Biochemist: The target is the bacterial protein MutT: MTEVTKNPRVGVGVFVFKSGKFLMGKRLGSHGEGSWSVPGGHLEFSESFADTAKREVLEETGLKIKNIRFGAVTNDYFKDENKHYVTVWMVSDYESGEATILEPDKYVEQDWFDFNNLPAPLFLPWEQLLKSEFINNIRKQN

The starting minibinder is: NSQGEFTEGDEIMIRRLLAEAEREFGKELSPSFRKIVLEVLRILRKEGLSKSQLRSVARQLVEQQ

Structure prediction before any mutation:
Amino acid sequence: MTEVTKNPRVGVGVFVFKSGKFLMGKRLGSHGEGSWSVPGGHLEFSESFADTAKREVLEETGLKIKNIRFGAVTNDYFKDENKHYVTVWMVSDYESGEATILEPDKYVEQDWFDFNNLPAPLFLPWEQLLKSEFINNIRKQN
Amino acid sequence: NSQGEFTEGDEIMIRRLLAEAEREFGKELSPSFRKIVLEVLRILRKEGLSKSQLRSVARQLVEQQ
Repeated sequence: MTEVTKNPRVGVGVFVFKSGKFLMGKRLGSHGEGSWSVPGGHLEFSESFADTAKREVLEETGLKIKNIRFGAVTNDYFKDENKHYVTVWMVSDYESGEATILEPDKYVEQDWFDFNNLPAPLFLPWEQLLKSEFINNIRKQN
Repeated sequence: NSQGEFTEGDEIMIRRLLAEAEREFGKELSPSFRKIVLEVLRILRKEGLSKSQLRSVARQLVEQQ
């Protein structure tokens, strides 16, 4: 007996830029535990990707963001877990608030980084993201 | 269209962009992945991405397959 359908899932990752750095957290309690990525989560019913970005950043960090725009998309296959995600990467700017770990069951550490000083290890989708034109595009925007 | 309203013309355009990307790279997406890519492109169009930006996304997703 073979599982007939496994559908890719859609996730959103959100760069929140403040003073040339962006916020990252160390993941806990899910796939990629112990690795670092930006705030994010799943697209919910009736949301745009910008809606998801705004909601997830607020829920996870307490920050309000502005100037939310498309950054990149990556196609991420987790071979060991047999999971497949399409990741939509959104870019935004800090608007207000103080970054706080509001979901400590999902994140254990949080800090501001730049592309010259990324934490390690990075969440698997970052492998494809760093190979894309994203780096060039985002540097031109910021 | 530019105000976030999604039209039948947008659907036609998106499907053509994906088909063009498949031909360019000599690849065909599985039915299940095609559904996801189409939904991503539809949402991005509603958020205001231009035809050229949508073409770039379609090309990246097909190439990375």

Structural biologist: All structures and binding outcomes here are computed predictions, not measurements.

Biochemist: Does the replacement L61W, in the binder's third helix, make a better predicted binder?

Structural biologist: The start has no reliable pose to show what L61 touches, and the variant is predicted to be worse. It cannot be placed either, so contacts offer no explanation. The start remains the running best.

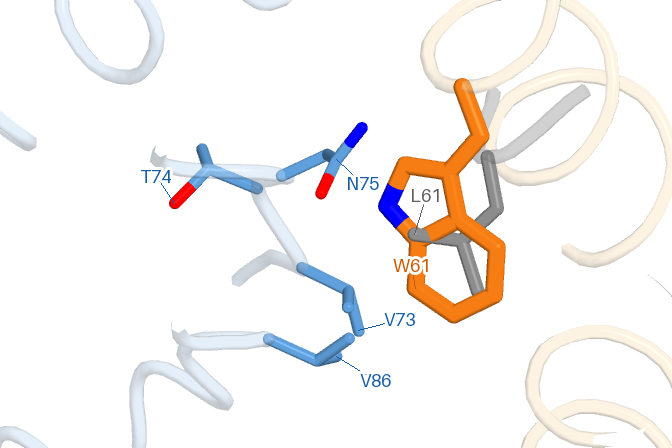
L61W near target V73, T74, N75 and V86, with the old side chain gray, the new orange and target residues blue. In every panel, a dashed line is a polar contact in that particular model; the text goes by what most predictions agree on, which may be fewer bonds.

Biochemist: Q3M/I36T changes a loop and the second helix, both without known contacts. Does it improve or worsen predicted binding?

Structural biologist: It improves it greatly and becomes the running best. The binder now docks, with T36 hydrogen-bonding to the backbone of target P8 and resting against P8 and V86. M3 makes no consistent contact. Threonine's hydroxyl plausibly anchors the helix, though neither replacement is tested alone.

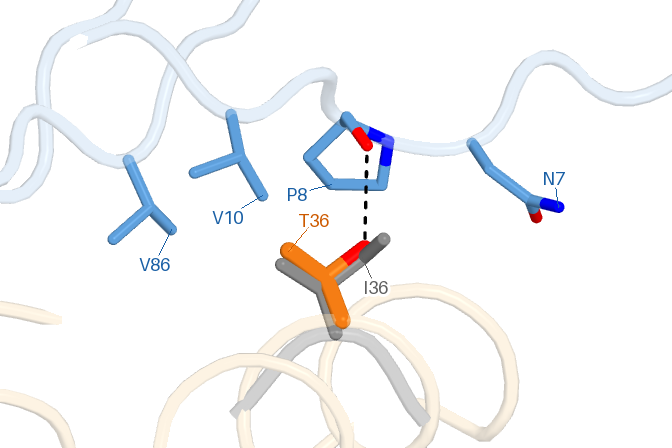
I36T beside target N7, P8, V10 and V86.

Biochemist: S32, in the second helix, lies against target N7, and terminal Q65 grazes target N75. Does S32G/Q65A cost any binding?

Structural biologist: No, predicted binding gains, and both carry forward. G32 only brushes target N7 and P8, A65 still grazes N75, and binder Q64 gains a backbone hydrogen bond with N75. Smaller side chains may let the binder settle, but I cannot divide the credit.

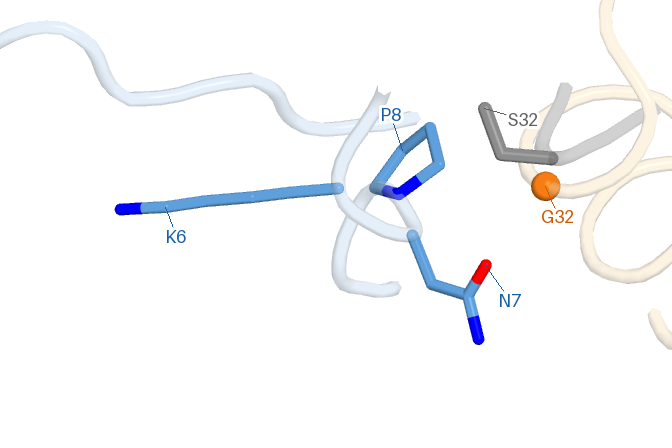
S32G beside target K6, N7 and P8.

Biochemist: Assume G32Q/T36N, changing that lightly touching glycine and the threonine bonded to target P8. Is binding predicted to drop?

Structural biologist: Yes, sharply, and no dependable pose remains. Asparagine lacks threonine's methyl group, and glutamine may crowd the target's loop; either could be responsible.

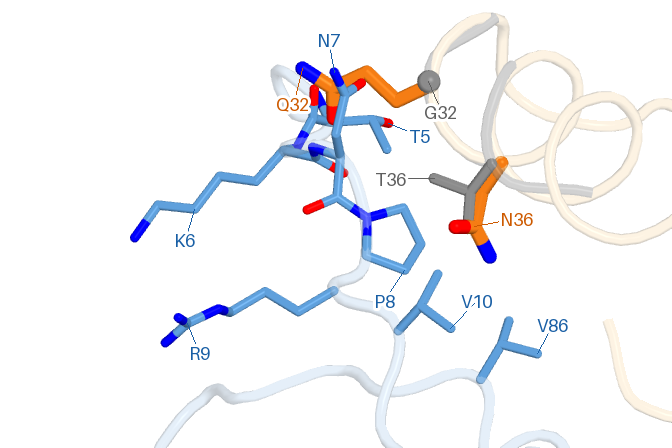
G32Q/T36N laid onto the earlier design's pose, near target N7, P8, V10 and V86.

Biochemist: F33, in the second helix, contacts target P8, N75, H84 and V86. Would I regret ordering F33L?

Structural biologist: No, predicted binding improves greatly, giving a new running best. L33 touches only target P8 and binder Q64 loses a backbone bond with N75, but binder V40 now reaches target V88. The helix may sit better on the hydrophobic strands, though that hardly explains so large a gain.

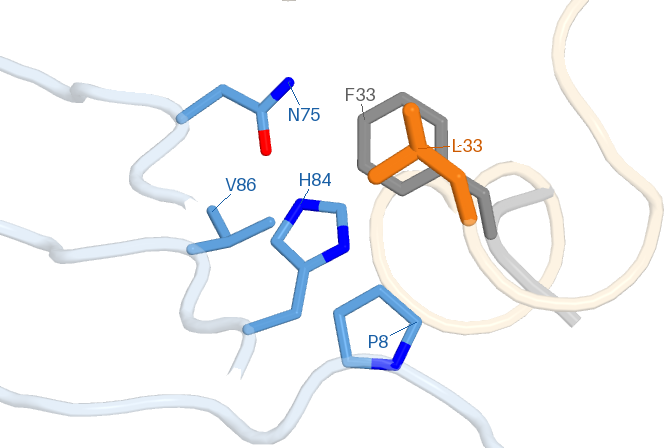
F33L beside target P8, N75, H84 and V86.

Biochemist: L61 rests on target V73 and V86. After L61T, does the binder attach better?

Structural biologist: No, it is predicted to attach far less well. T61 merely skims target V73 and N75, probably being too short and polar to cover the valines.

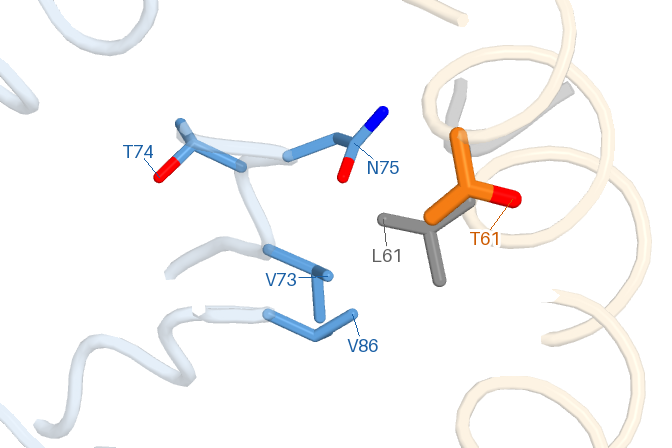
L61T beside target V73, T74, N75 and V86.

Biochemist: L33 touches target P8, while V40, along the same helix, nestles among target V10, F49 and V88. Does L33F/V40L make a better binder?

Structural biologist: No, a far worse one by prediction, without a clear pose. Leucine may overfill valine's space, but the variant also undoes the favorable F33L, so V40L cannot be judged separately.

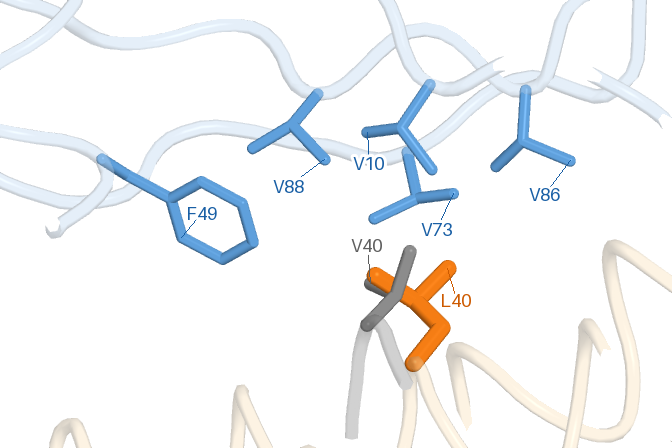
V40L among target V10, F49, V73, V86 and V88.

Biochemist: The binder's loop residue L49 leans on target F70. Does L49I improve or worsen binding?

Structural biologist: Neither; the prediction looks neutral, so leucine stays. I49 still meets F70, suggesting that either hydrophobic shape serves. Binder L61 and Q64 pick up target N75 and Q128 respectively, while binder I43 loses target S48.

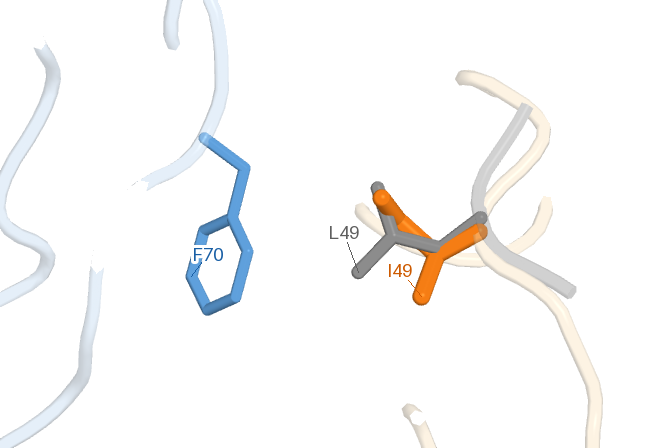
L49I beside target F70.

Biochemist: In the second helix, L44 contacts target F49 and F70. Binder E47 lies against target S48 and F49, hydrogen-bonding to the latter's backbone. Does L44F/E47Y cost us anything?

Structural biologist: Yes, much predicted binding is lost, and the placement becomes uncertain. The rings may crowd the target's phenylalanines, and tyrosine removes the carboxylate suited to that backbone bond.

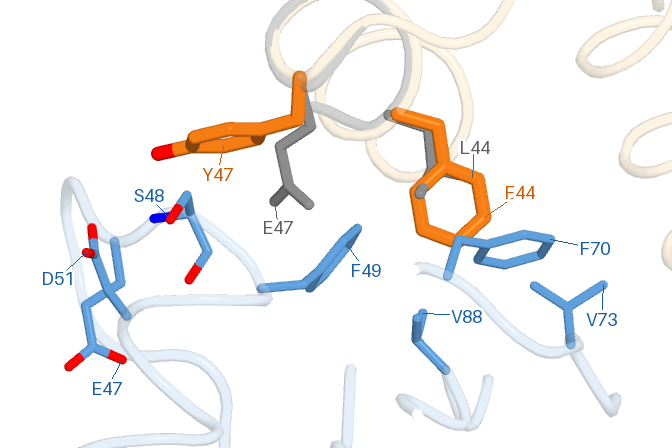
L44F/E47Y laid onto the earlier design's pose, near target S48, F49 and F70.

Biochemist: L33 meets target P8, and Q64, in the third helix, bonds to target N75's backbone. With L33H/Q64G, is binding predicted to drop?

Structural biologist: Yes, steeply. H33 touches target P8 and H84 and hydrogen-bonds to N75, with which G64 has a backbone bond. However, binder V40 loses target V88, and I43 loses target S48. The polar contacts seem a poor trade for packing, though either replacement could be at fault.

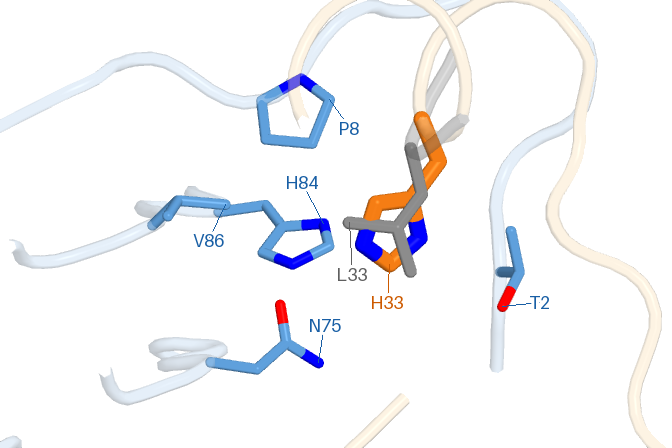
L33H beside target P8, N75, H84 and V86.

Biochemist: E39, in the second helix, only brushes target V10 and L43, while L33 sits on target P8. Would I regret ordering L33A/E39R?

Structural biologist: Probably; predicted binding gets much worse. A33 scarcely reaches P8, R39 stays peripheral, and binder V40 loses target V88. I suspect the loss of leucine's bulk, but arginine's effect is not separated.

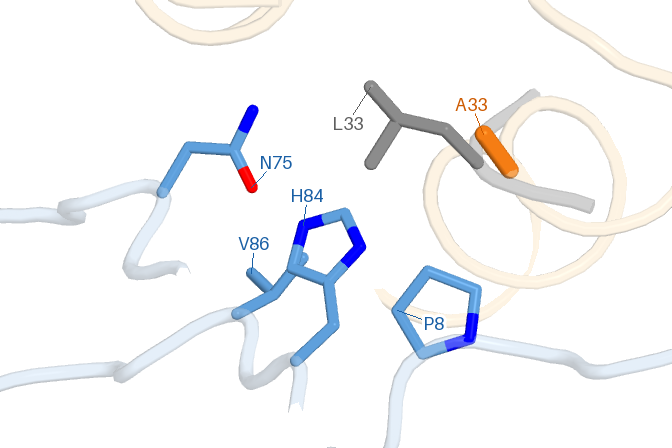
L33A beside target P8, N75, H84 and V86.

Biochemist: With E39K alone, at that light contact with target V10 and L43, does the binder attach better?

Structural biologist: Yes, it is predicted to, and this becomes the running best. K39 touches the same residues just as lightly, while binder E47 gains a hydrogen bond to target S48. Positive charge might suit the glutamate-bearing loop around target L43, although no salt bridge appears.

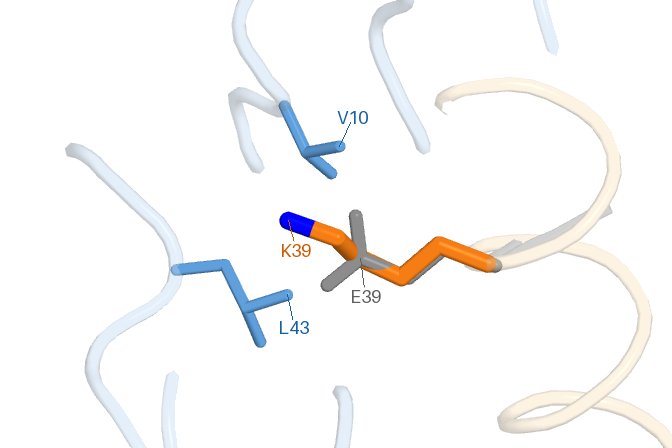
E39K beside target V10 and L43.

Biochemist: V57, in the third helix, sits against target F70 and V73. Does V57I make a better binder?

Structural biologist: No, a worse one in the prediction. I57 keeps both partners, but binder E47 loses its bond to target S48, and L61 loses target T74. The extra carbon may nudge the binder out of position.

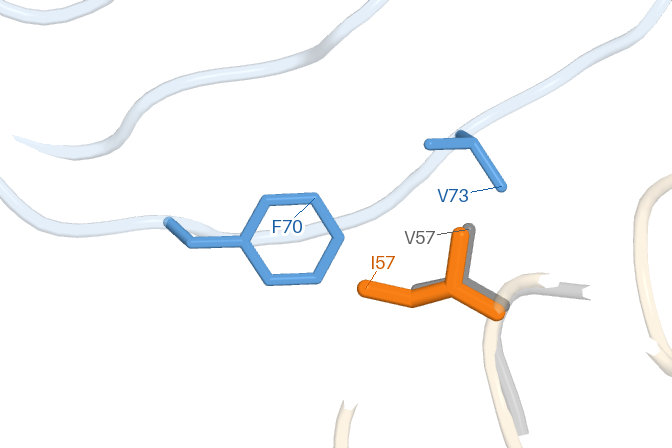
V57I beside target F70 and V73.

Biochemist: Does L33Y, replacing the leucine on target P8, improve or worsen binding?

Structural biologist: Neither; predicted binding is about level, and leucine stays. Y33 lies against target N75, H84 and V86. Binder Q64 gains a backbone bond with N75, while L61 loses target T74, so the changes may cancel. Evidently a ring can fit here.

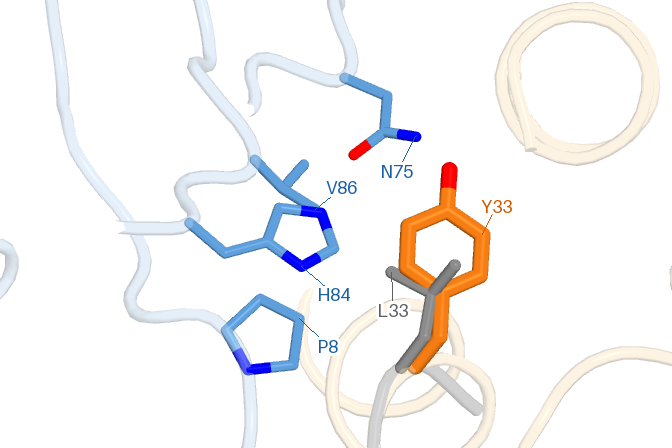
L33Y beside target P8, N75, H84 and V86.

Biochemist: L61 covers target V73, T74, N75 and V86, and L33 still meets target P8. Does L33Y/L61E cost any binding?

Structural biologist: Yes, the predicted loss is large, with no trustworthy pose left. Since L33Y alone is neutral, L61E is the likely cause, presumably because burying a charge against valines is costly.

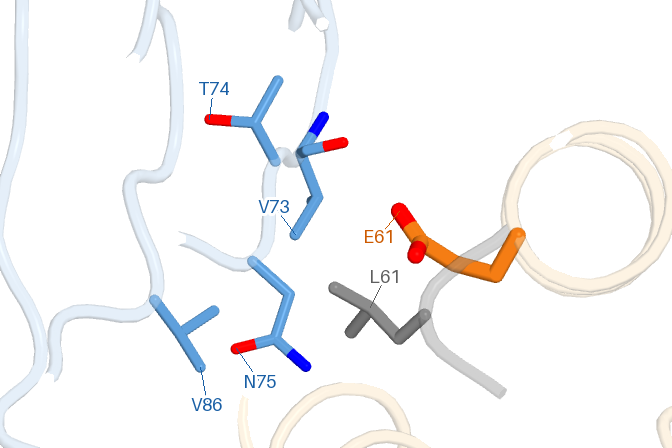
L61E beside target V73, T74, N75 and V86.

Biochemist: Suppose L33N alone changes that contact with target P8. Is binding predicted to drop?

Structural biologist: Yes, greatly. N33 still touches P8, binder Q60 gains target V73, and L61 gains a backbone bond with target N75. But binder V40 and L61 lose target V88 and T74 respectively, and E47 loses its bond to target S48. A small polar residue here may unsettle the wider interface.

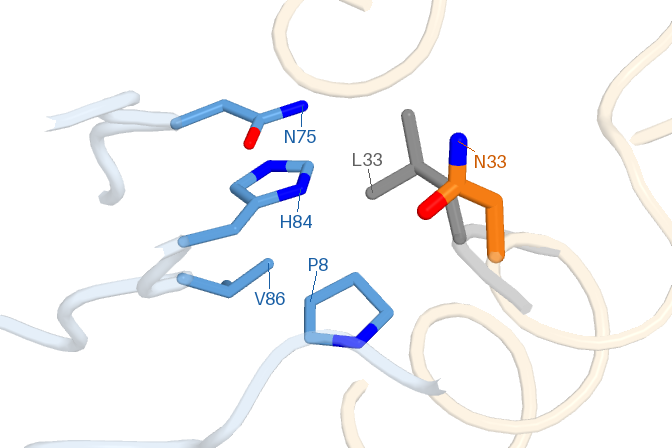
L33N beside target P8, N75, H84 and V86.

Biochemist: L44 contacts target F49 and F70, and binder E47 now hydrogen-bonds to target S48 and the backbone of F49 and A50. Would I regret ordering L44V/E47M?

Structural biologist: Probably; predicted binding is far worse, and no convincing pose emerges. Methionine cannot reproduce glutamate's bonds, and valine may fall short of the rings. Their separate effects are unknown.

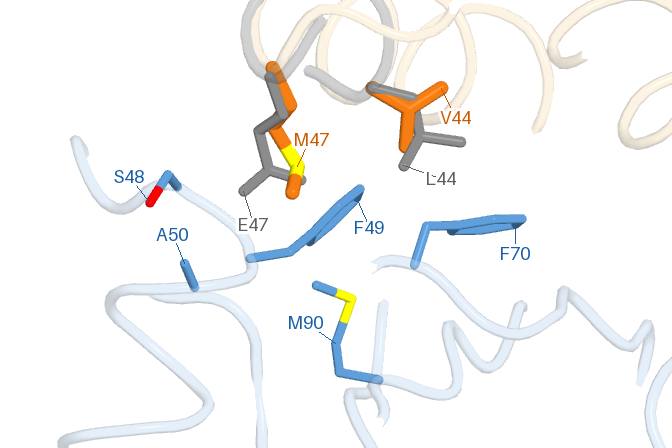
L44V/E47M beside target S48, F49, A50, F70 and M90.

Biochemist: T36 bonds to target P8 and touches V86, while V40 meets target V10, F49 and V88. After T36L/V40F, does the binder attach better?

Structural biologist: No, it is predicted to attach much less well and cannot be reliably placed. Leucine lacks the hydroxyl for the backbone bond, and phenylalanine may be too large for valine's site; either could explain it.

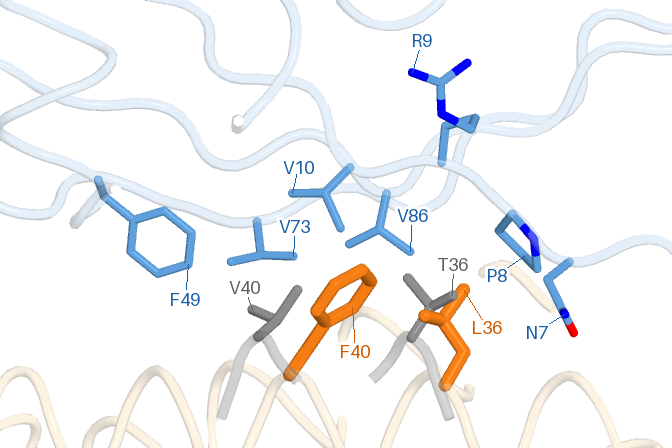
T36L/V40F near target P8, V10, F49, V73 and V86.

Biochemist: Which design is best overall?

Structural biologist: The one carrying Q3M/S32G/F33L/I36T/E39K/Q65A, which has a confidently modelled interface and is predicted to bind far better than the start: NSMGEFTEGDEIMIRRLLAEAEREFGKELSPGLRKTVLKVLRILRKEGLSKSQLRSVARQLVEQA

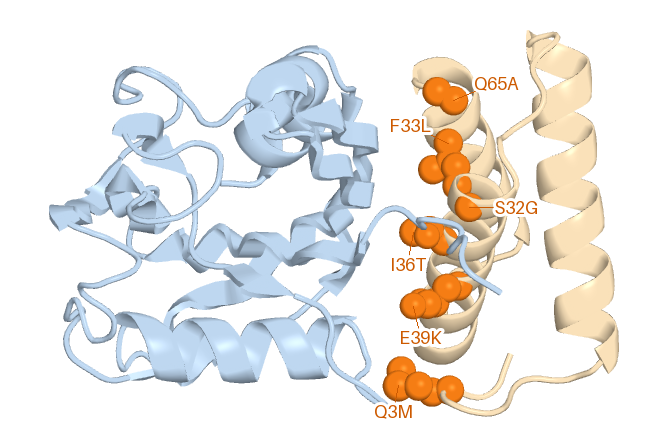
The final complex, with the target pale blue, the binder pale orange and side chains that differ from the start as orange spheres.

Biochemist: What does this target want from a binder?

Structural biologist: The predictions favor aliphatic side chains fitted to its hydrophobic surface. Binder V40 meets target V10, F49 and V88; binder I43, L44 and L49 gather around target F49 and F70; and binder V57 and L61 extend the cover across target V73 and V86.

Hydrogen bonds to the target's backbone border that patch: binder T36 to P8, E47 to F49 and A50, and Q64 to N75. Lysine is favored over glutamate at binder position 39. Position 33 does best with leucine or tyrosine, and the contacts do not explain why phenylalanine fares worse.

The predictions argue against asparagine at 33, isoleucine at 57, and threonine or glutamate at 61. They also favor keeping binder T36, V40, L44 and E47, although that evidence comes only from paired replacements.